Student: The target is the HTH-type transcriptional repressor NicR: MAQLGARPGFLIRRLHQIHVALFAEECGVFGITPVQYSIMCVAQARPGLDQSELTQEVGVDRATLANVLARLEKRALVRRERTTRDRRLKRVYLTETGAALLEEMAEPARRAHARTIAALTGGDRDAFLDALTRLVIAGNEYGRAPMRIG

The starting minibinder is: SKEEFEKLIDEVLKELKKLLEKYGGKNEKETEKVLKEIKEILKEVKEVKSEEELEEIFFEIMRVLGKFGYNSKKLFKSIATYLYDAFYDRFQ

Computed backbone of the complex, before any changes:
Amino acid sequence: MAQLGARPGFLIRRLHQIHVALFAEECGVFGITPVQYSIMCVAQARPGLDQSELTQEVGVDRATLANVLARLEKRALVRRERTTRDRRLKRVYLTETGAALLEEMAEPARRAHARTIAALTGGDRDAFLDALTRLVIAGNEYGRAPMRIG
Amino acid sequence: SKEEFEKLIDEVLKELKKLLEKYGGKNEKETEKVLKEIKEILKEVKEVKSEEELEEIFFEIMRVLGKFGYNSKKLFKSIATYLYDAFYDRFQ
């Protein structure tokens, strides 16, 4: 039997691929990726974050976030406003169209996430999510956009 | 290379056409219209620098398909799976 299937890196990659396929199945009609969905959710919960703060919230590098935001803005799902004091600093807000789309996506997105881990039940599911969270926190410095502590 | 990339795009469009025929049932003129738009989107793959940006291209393709009436859940799952496999090595 191939030993590849037991390696954490291989398993993590395969699970991510499975999640993307499930997200595509449930949410593909909206044309919003899991990362775009996360960005929109953060923008709804914490309006007015700038790009640096958003990279720390969603864990993608600054160049990638800038490109992702540009696509969301082109679809009028988010808007960016320059501050009076520093015109290079842009705050990100969800638009009414973006908020309506998030509301429409709420149930399909929930289903995509639930189905990704549906084979785990009860305590196994909770333990898996806890272990995954601990690994992500412990390895934060190796992420492309490590979160700031404090 | 440019030639390898163009061949890949042609192969991807050929497979997408098969998936559209399997799940869509639209007439040939509508299929060709949407594939033409998808071809332009796929050219953007050359410029992406991250897996997140690649996924945006995949989901933009699904959005365009939905506008043309191709919105089966099984179609979107199949497209995501195929496109990920087709372009995965560019980010490894």

Tutor: Every structure and binding outcome here comes from computation, with nothing measured.

Student: In the first round, does S50D/R63Y/K73N/Y88F improve predicted affinity?

Tutor: No, predicted affinity drops sharply. The binder's R63 lies against the target's G31 and R75, its K73 pairs with target E26, and its Y88 hydrogen-bonds to target R13. The changed binder has no reliable placement, so I can't single out a cause.

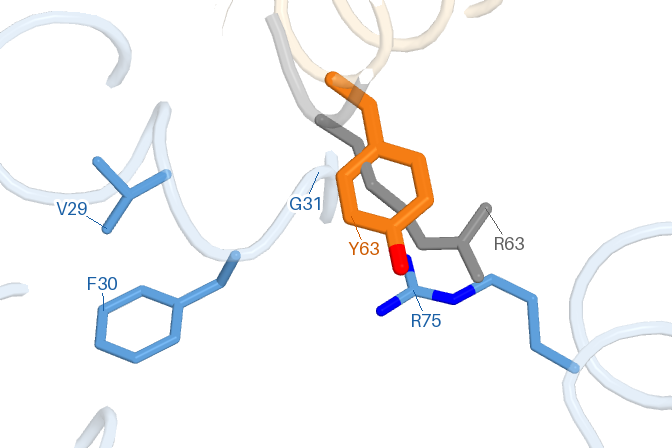
R63Y beside target G31 and R75, with the old side chain gray, the new one orange and target residues blue. Here and below, any dashes link polar atoms that lie close in one sampled model; the text goes by what most predictions agree on, which may be fewer bonds.

Student: Does E53I/E56Q/F59I/D85N sacrifice binding strength?

Tutor: Yes, modelled strength falls steeply, again without a trustworthy pose. In helix 3, the binder's F59 nestles among target F23, A24 and G31 through P34, while E56 forms a salt bridge with target R71. Isoleucine may fill that site poorly, but the changes aren't separated.

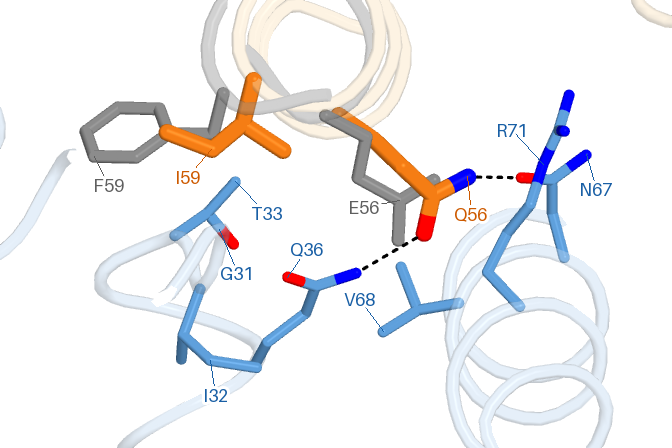
F59I and E56Q near target I32, T33 and R71.

Student: Does Y84Q reduce affinity?

Tutor: No, it raises predicted affinity greatly. In helix 4, tyrosine rests on the target's H16 and Q17. Glutamine touches Q17 and V20 and hydrogen-bonds to Q17's backbone, so a slender, flexible chain seems to fit better. This becomes the best design so far.

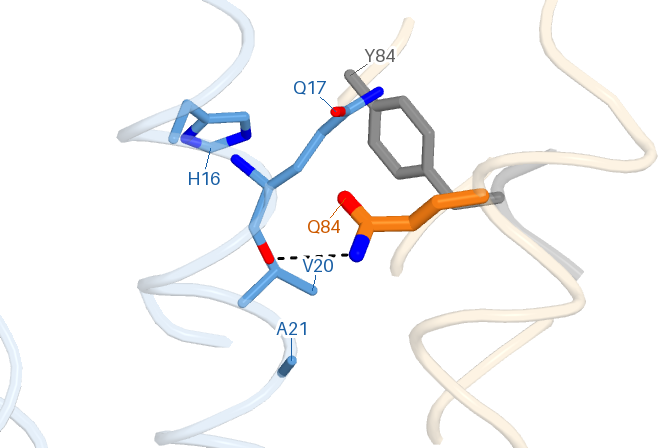
Y84Q among target H16, Q17 and V20.

Student: Does adding F76Y improve affinity?

Tutor: No, computed affinity is steady. Both rings lie over the target's G28 and V29, and the hydroxyl finds no new partner. F76 stays.

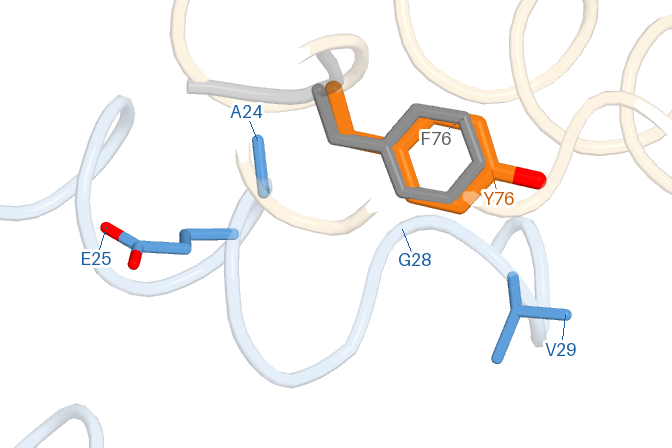
F76Y beside target G28 and V29.

Student: Does E56R/M62I/Q84S cost binding strength?

Tutor: Yes, a great deal in the prediction. Arginine turns the salt bridge with target R71 into a meeting of positive charges. Isoleucine loses methionine's contact with target A24, and serine hardly reaches target Q17. Each could contribute, and none is kept.

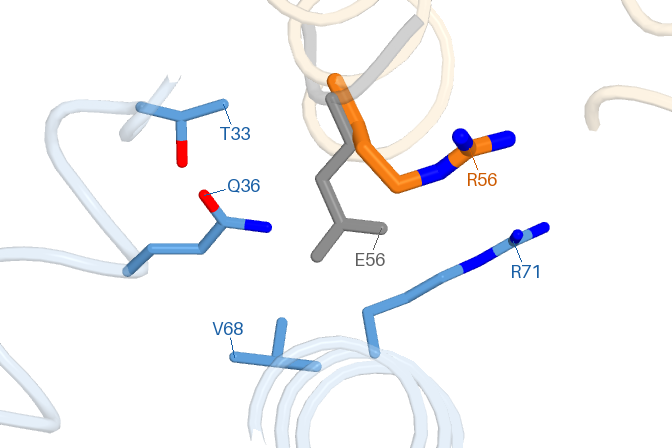
E56R near target Q36 and R71.

Student: Does K73I lower affinity?

Tutor: Yes, it lowers predicted affinity sharply. Isoleucine still touches the target's E25 but cannot make lysine's salt bridge to E26. That pairing apparently outweighs any repulsion from the target's nearby R111, so K73 stays.

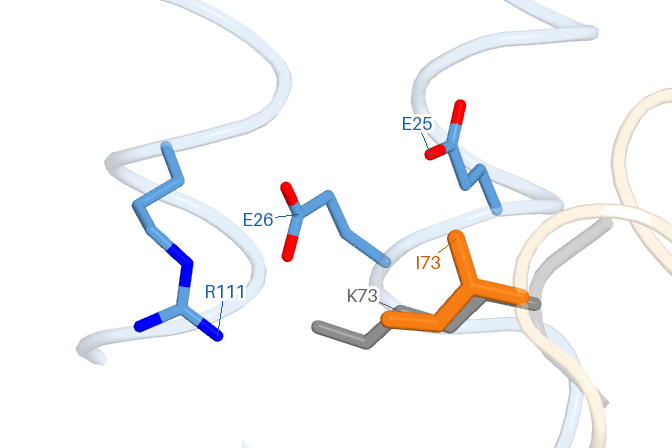
K73I near target E25, E26 and R111.

Student: Does K49Y/E55G/R63E/F76L improve affinity?

Tutor: No, expected affinity plunges, and no dependable pose emerges. Glutamate might seem suited to the target's R75, but the set also removes E55's hydrogen bond to target H16 and the ring at binder 76. Glycine can loosen a helix too, so the cause stays open.

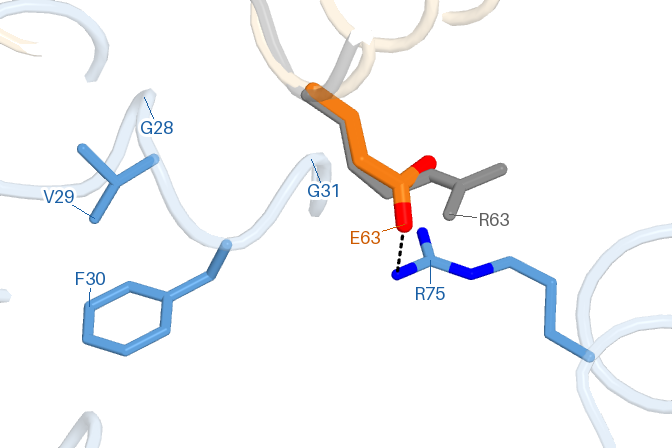
R63E near target G31 and R75.

Student: Does S50Y/E55H/R90F sacrifice strength?

Tutor: No, modelled strength is preserved. Y50 reaches the target's R144, and H55 trades the bond to H16 for contact with V20 and T33, while F90 has no lasting partner. Binder E52 gains contacts as E53 and E56 lose some. These shifts may cancel, and the set isn't adopted.

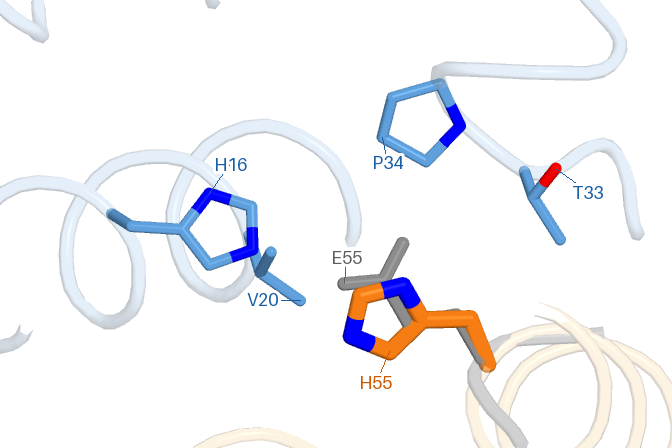
E55H among target H16, V20 and T33.

Student: Does K49E/E53A/E55M/F59W reduce affinity?

Tutor: Yes, it reduces predicted affinity. Tryptophan occupies much the same site as F59 and bonds to the backbone of target I32. However, binder positions 49, 53 and 55 lose hydrogen bonds to target M147, N67 and H16, respectively, so I can't simply blame the larger ring. We keep the Y84Q design.

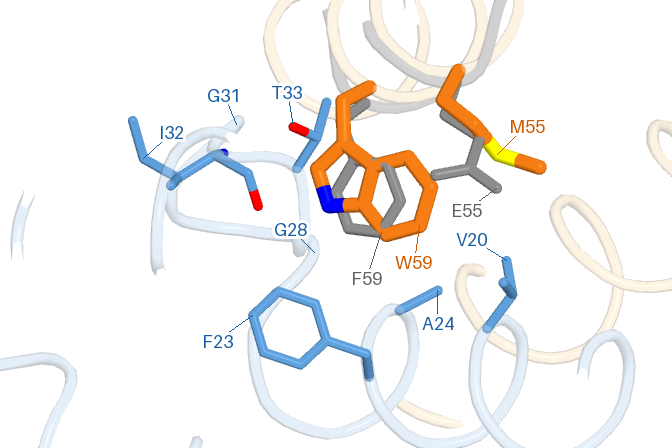
F59W and E55M near target V20, F23 and I32.

Student: Does Q84M improve affinity?

Tutor: No, computed affinity holds level. Methionine gives up the backbone hydrogen bond but lies against target Q17, V20 and A21. This suggests that a flexible chain reaching V20 can do without that bond. Q84 stays.

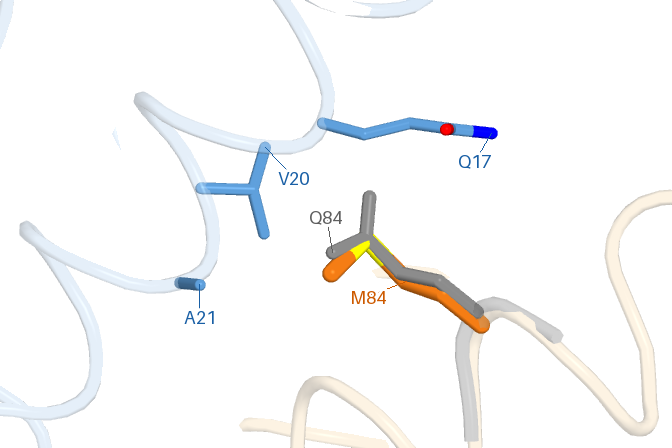
Q84M beside target Q17, V20 and A21.

Student: Does K49L/K77R/Q84Y give up strength?

Tutor: Yes, predicted strength declines. R77 gains a salt bridge to the target's E25 but approaches its positive R115, and L49 loses the backbone bond to M147. Tyrosine at 84 touches only target Q17, consistent with its earlier disadvantage. The set is dropped.

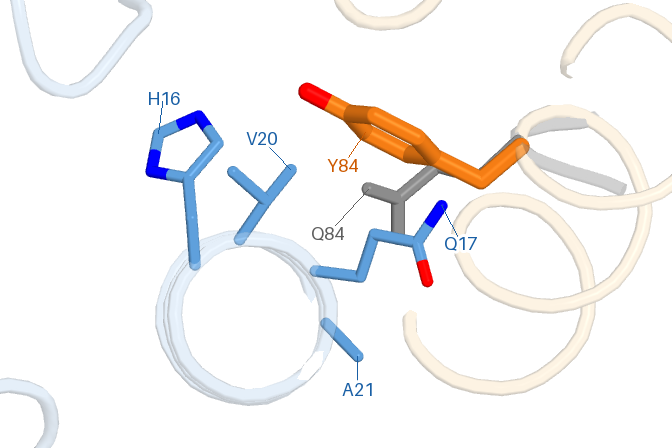
Q84Y near target Q17 and V20.

Student: Does E52Y/E55Y/K77N/Y88E reduce affinity?

Tutor: No, it raises modelled affinity. Y52 meets the target's V35, V60 and T64 as glutamate does, but a ring plausibly suits that largely nonpolar patch better. Y55 keeps the hydrogen bond to target H16 and adds V20. N77 hydrogen-bonds to target E25, while E88 only grazes R13. The credit belongs to the set, now the best design so far.

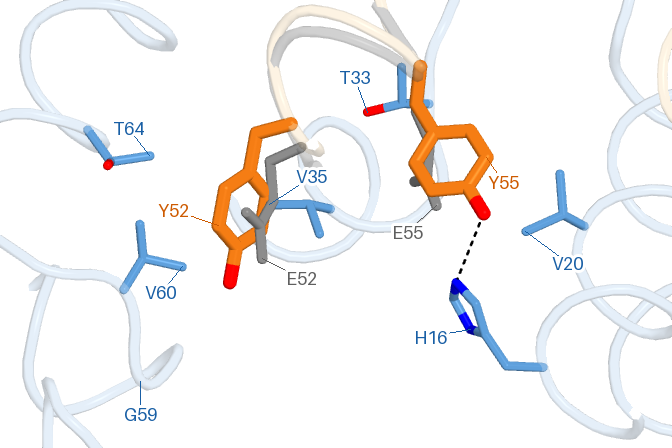
E52Y and E55Y near target H16, V20, V35 and V60.

Student: Does E56A/N77G/T81M improve on that?

Tutor: Yes, predicted affinity improves, although A56 gives up the salt bridge to target R71 and G77 the bond to E25. M81 now covers target Q17 and A21, while binder F76 gains A24 and binder A80 gains A21. Closer packing of helix 4 may repay the losses. All three changes carry forward.

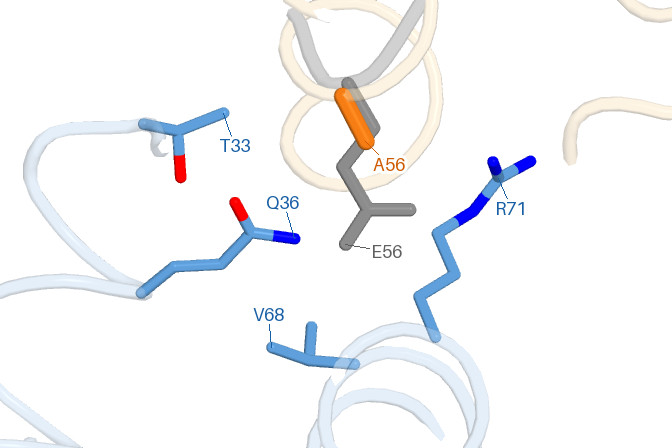
E56A near target T33, Q36 and R71.

Student: Does E44Y/Y55W/A56R/F76V sacrifice strength?

Tutor: Yes, expected strength collapses, with no convincing pose. The set removes binder E44's salt bridge to target R71 and puts a positive charge at neighboring binder position 56. That looks unfavorable, but the bulkier 55 or smaller 76 could also matter. We discard it.

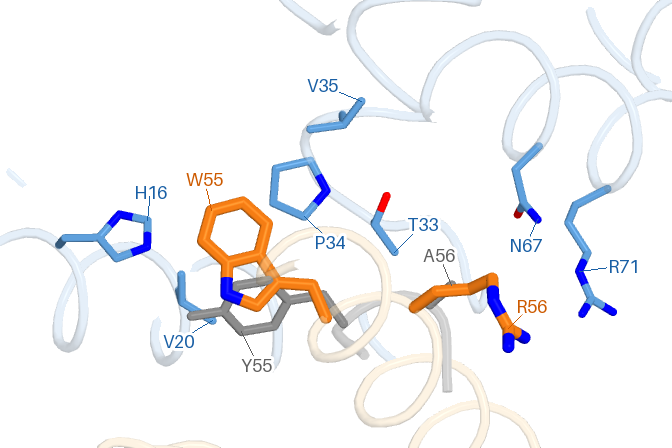
Y55W and A56R near target H16, V20 and R71.

Student: Does E53F reduce affinity?

Tutor: Yes, it reduces computed affinity. Phenylalanine still touches the target's N67 but cannot hydrogen-bond to it as glutamate can. That amide seems to favor a polar partner, so E53 stays.

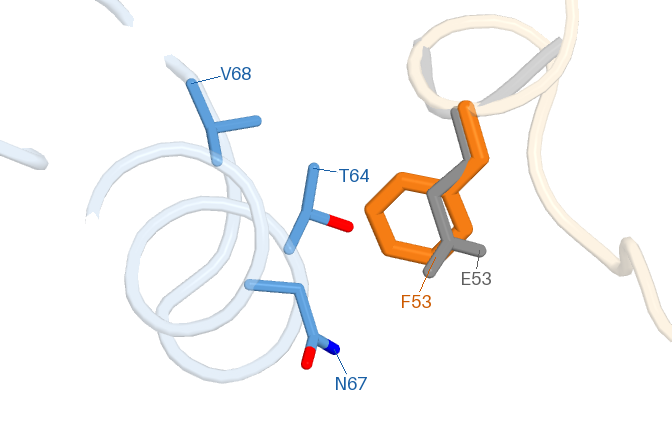
E53F beside target N67.

Student: Does Y52F/F59Y/K73R improve affinity?

Tutor: No, predicted affinity drops sharply. F52 keeps the same neighbors. Y59 loses target G28 but bonds to the backbone of V20 and A24, and R73 keeps the E26 salt bridge while nearing target R115 as well as R111. Burying a hydroxyl or crowding positive charges might hurt, but the contacts don't clearly explain so large a loss. None is kept.

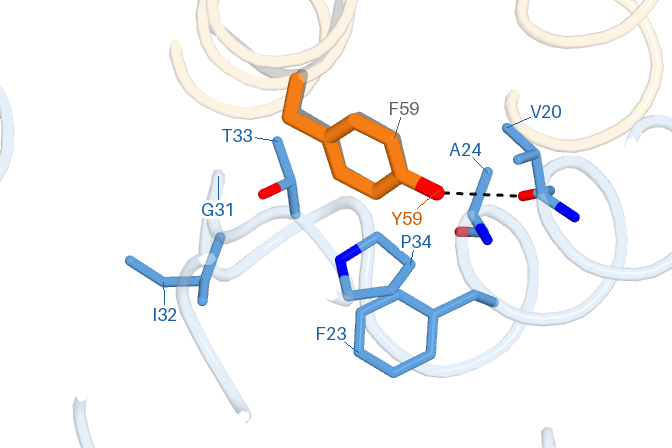
F59Y among target V20, F23, A24 and I32.

Student: Does E44A/Y52W/A56V cost strength?

Tutor: Yes, modelled strength suffers. W52 reaches no new target residues, V56 adds T33, and A44 loses the salt bridge to R71. That lost pairing is a plausible cause, though it isn't tested alone. The best design so far stands.

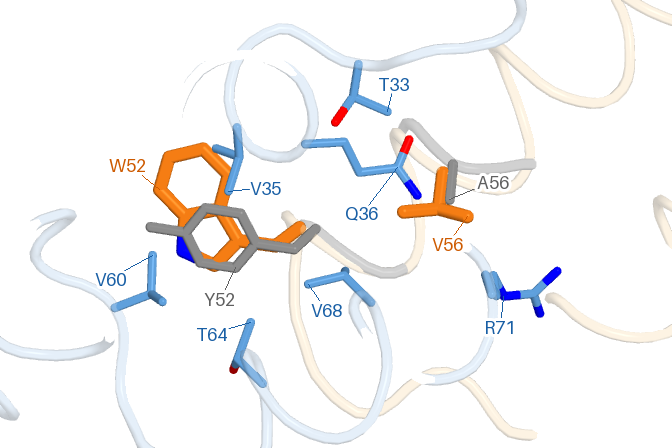
Y52W and A56V near target T33, V35, V60 and R71.

Student: Does A80K reduce affinity?

Tutor: Yes, it reduces predicted affinity. Lysine extends alanine's contact with target A21 to V20 and A24, but binder F76 loses A24, and binder Q84 loses V20 and its bond to Q17. The long, charged chain seems to displace its neighbors from a nonpolar surface, so A80 stays.

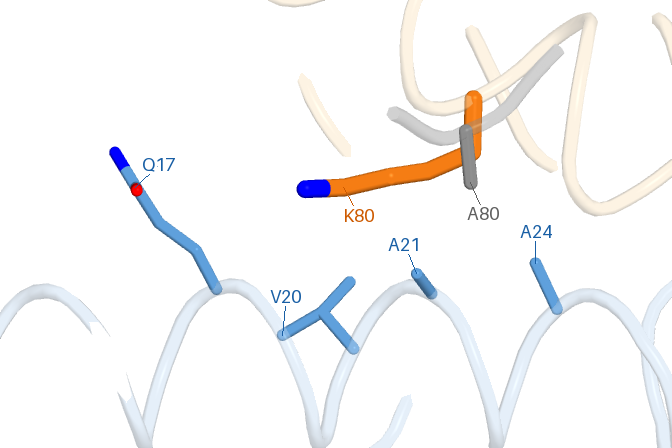
A80K among target V20, A21 and A24.

Student: Which design is best overall?

Tutor: The one carrying E52Y/E55Y/E56A/K77G/T81M/Y84Q/Y88E, predicted to bind far better than the start, with a confidently modelled interface: SKEEFEKLIDEVLKELKKLLEKYGGKNEKETEKVLKEIKEILKEVKEVKSEYELYAIFFEIMRVLGKFGYNSKKLFGSIAMYLQDAFEDRFQ

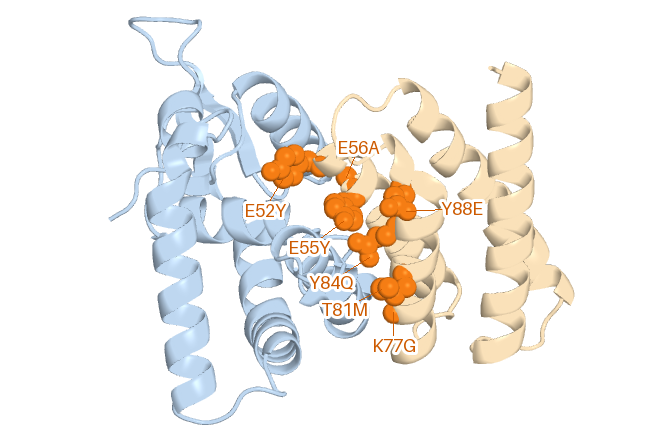
The final complex, with the target pale blue, the binder pale orange and side chains that differ from the start as orange spheres.

Student: What does this target want from a binder?

Tutor: The predictions favor a nonpolar center, with binder F59 among target V20, F23, A24 and G31 through P34, flanked by binder M62 and a ring at 76. They favor a slender chain at 84 that reaches target Q17 and V20, and a small one at 80. Tyrosines at 52 and 55, alanine at 56 and methionine at 81 belong to the best design, though each is supported only as part of a set.

Around the edge, they favor matched polar partners: binder K73 for target E26 and binder E53 for target N67. In the final model, binder E44 and E88 also pair with target R71 and R13. They argue against nonpolar replacements at 53 or 73, tyrosine at 84 and lysine at 80, and less certainly against arginine at 56 or replacing F59.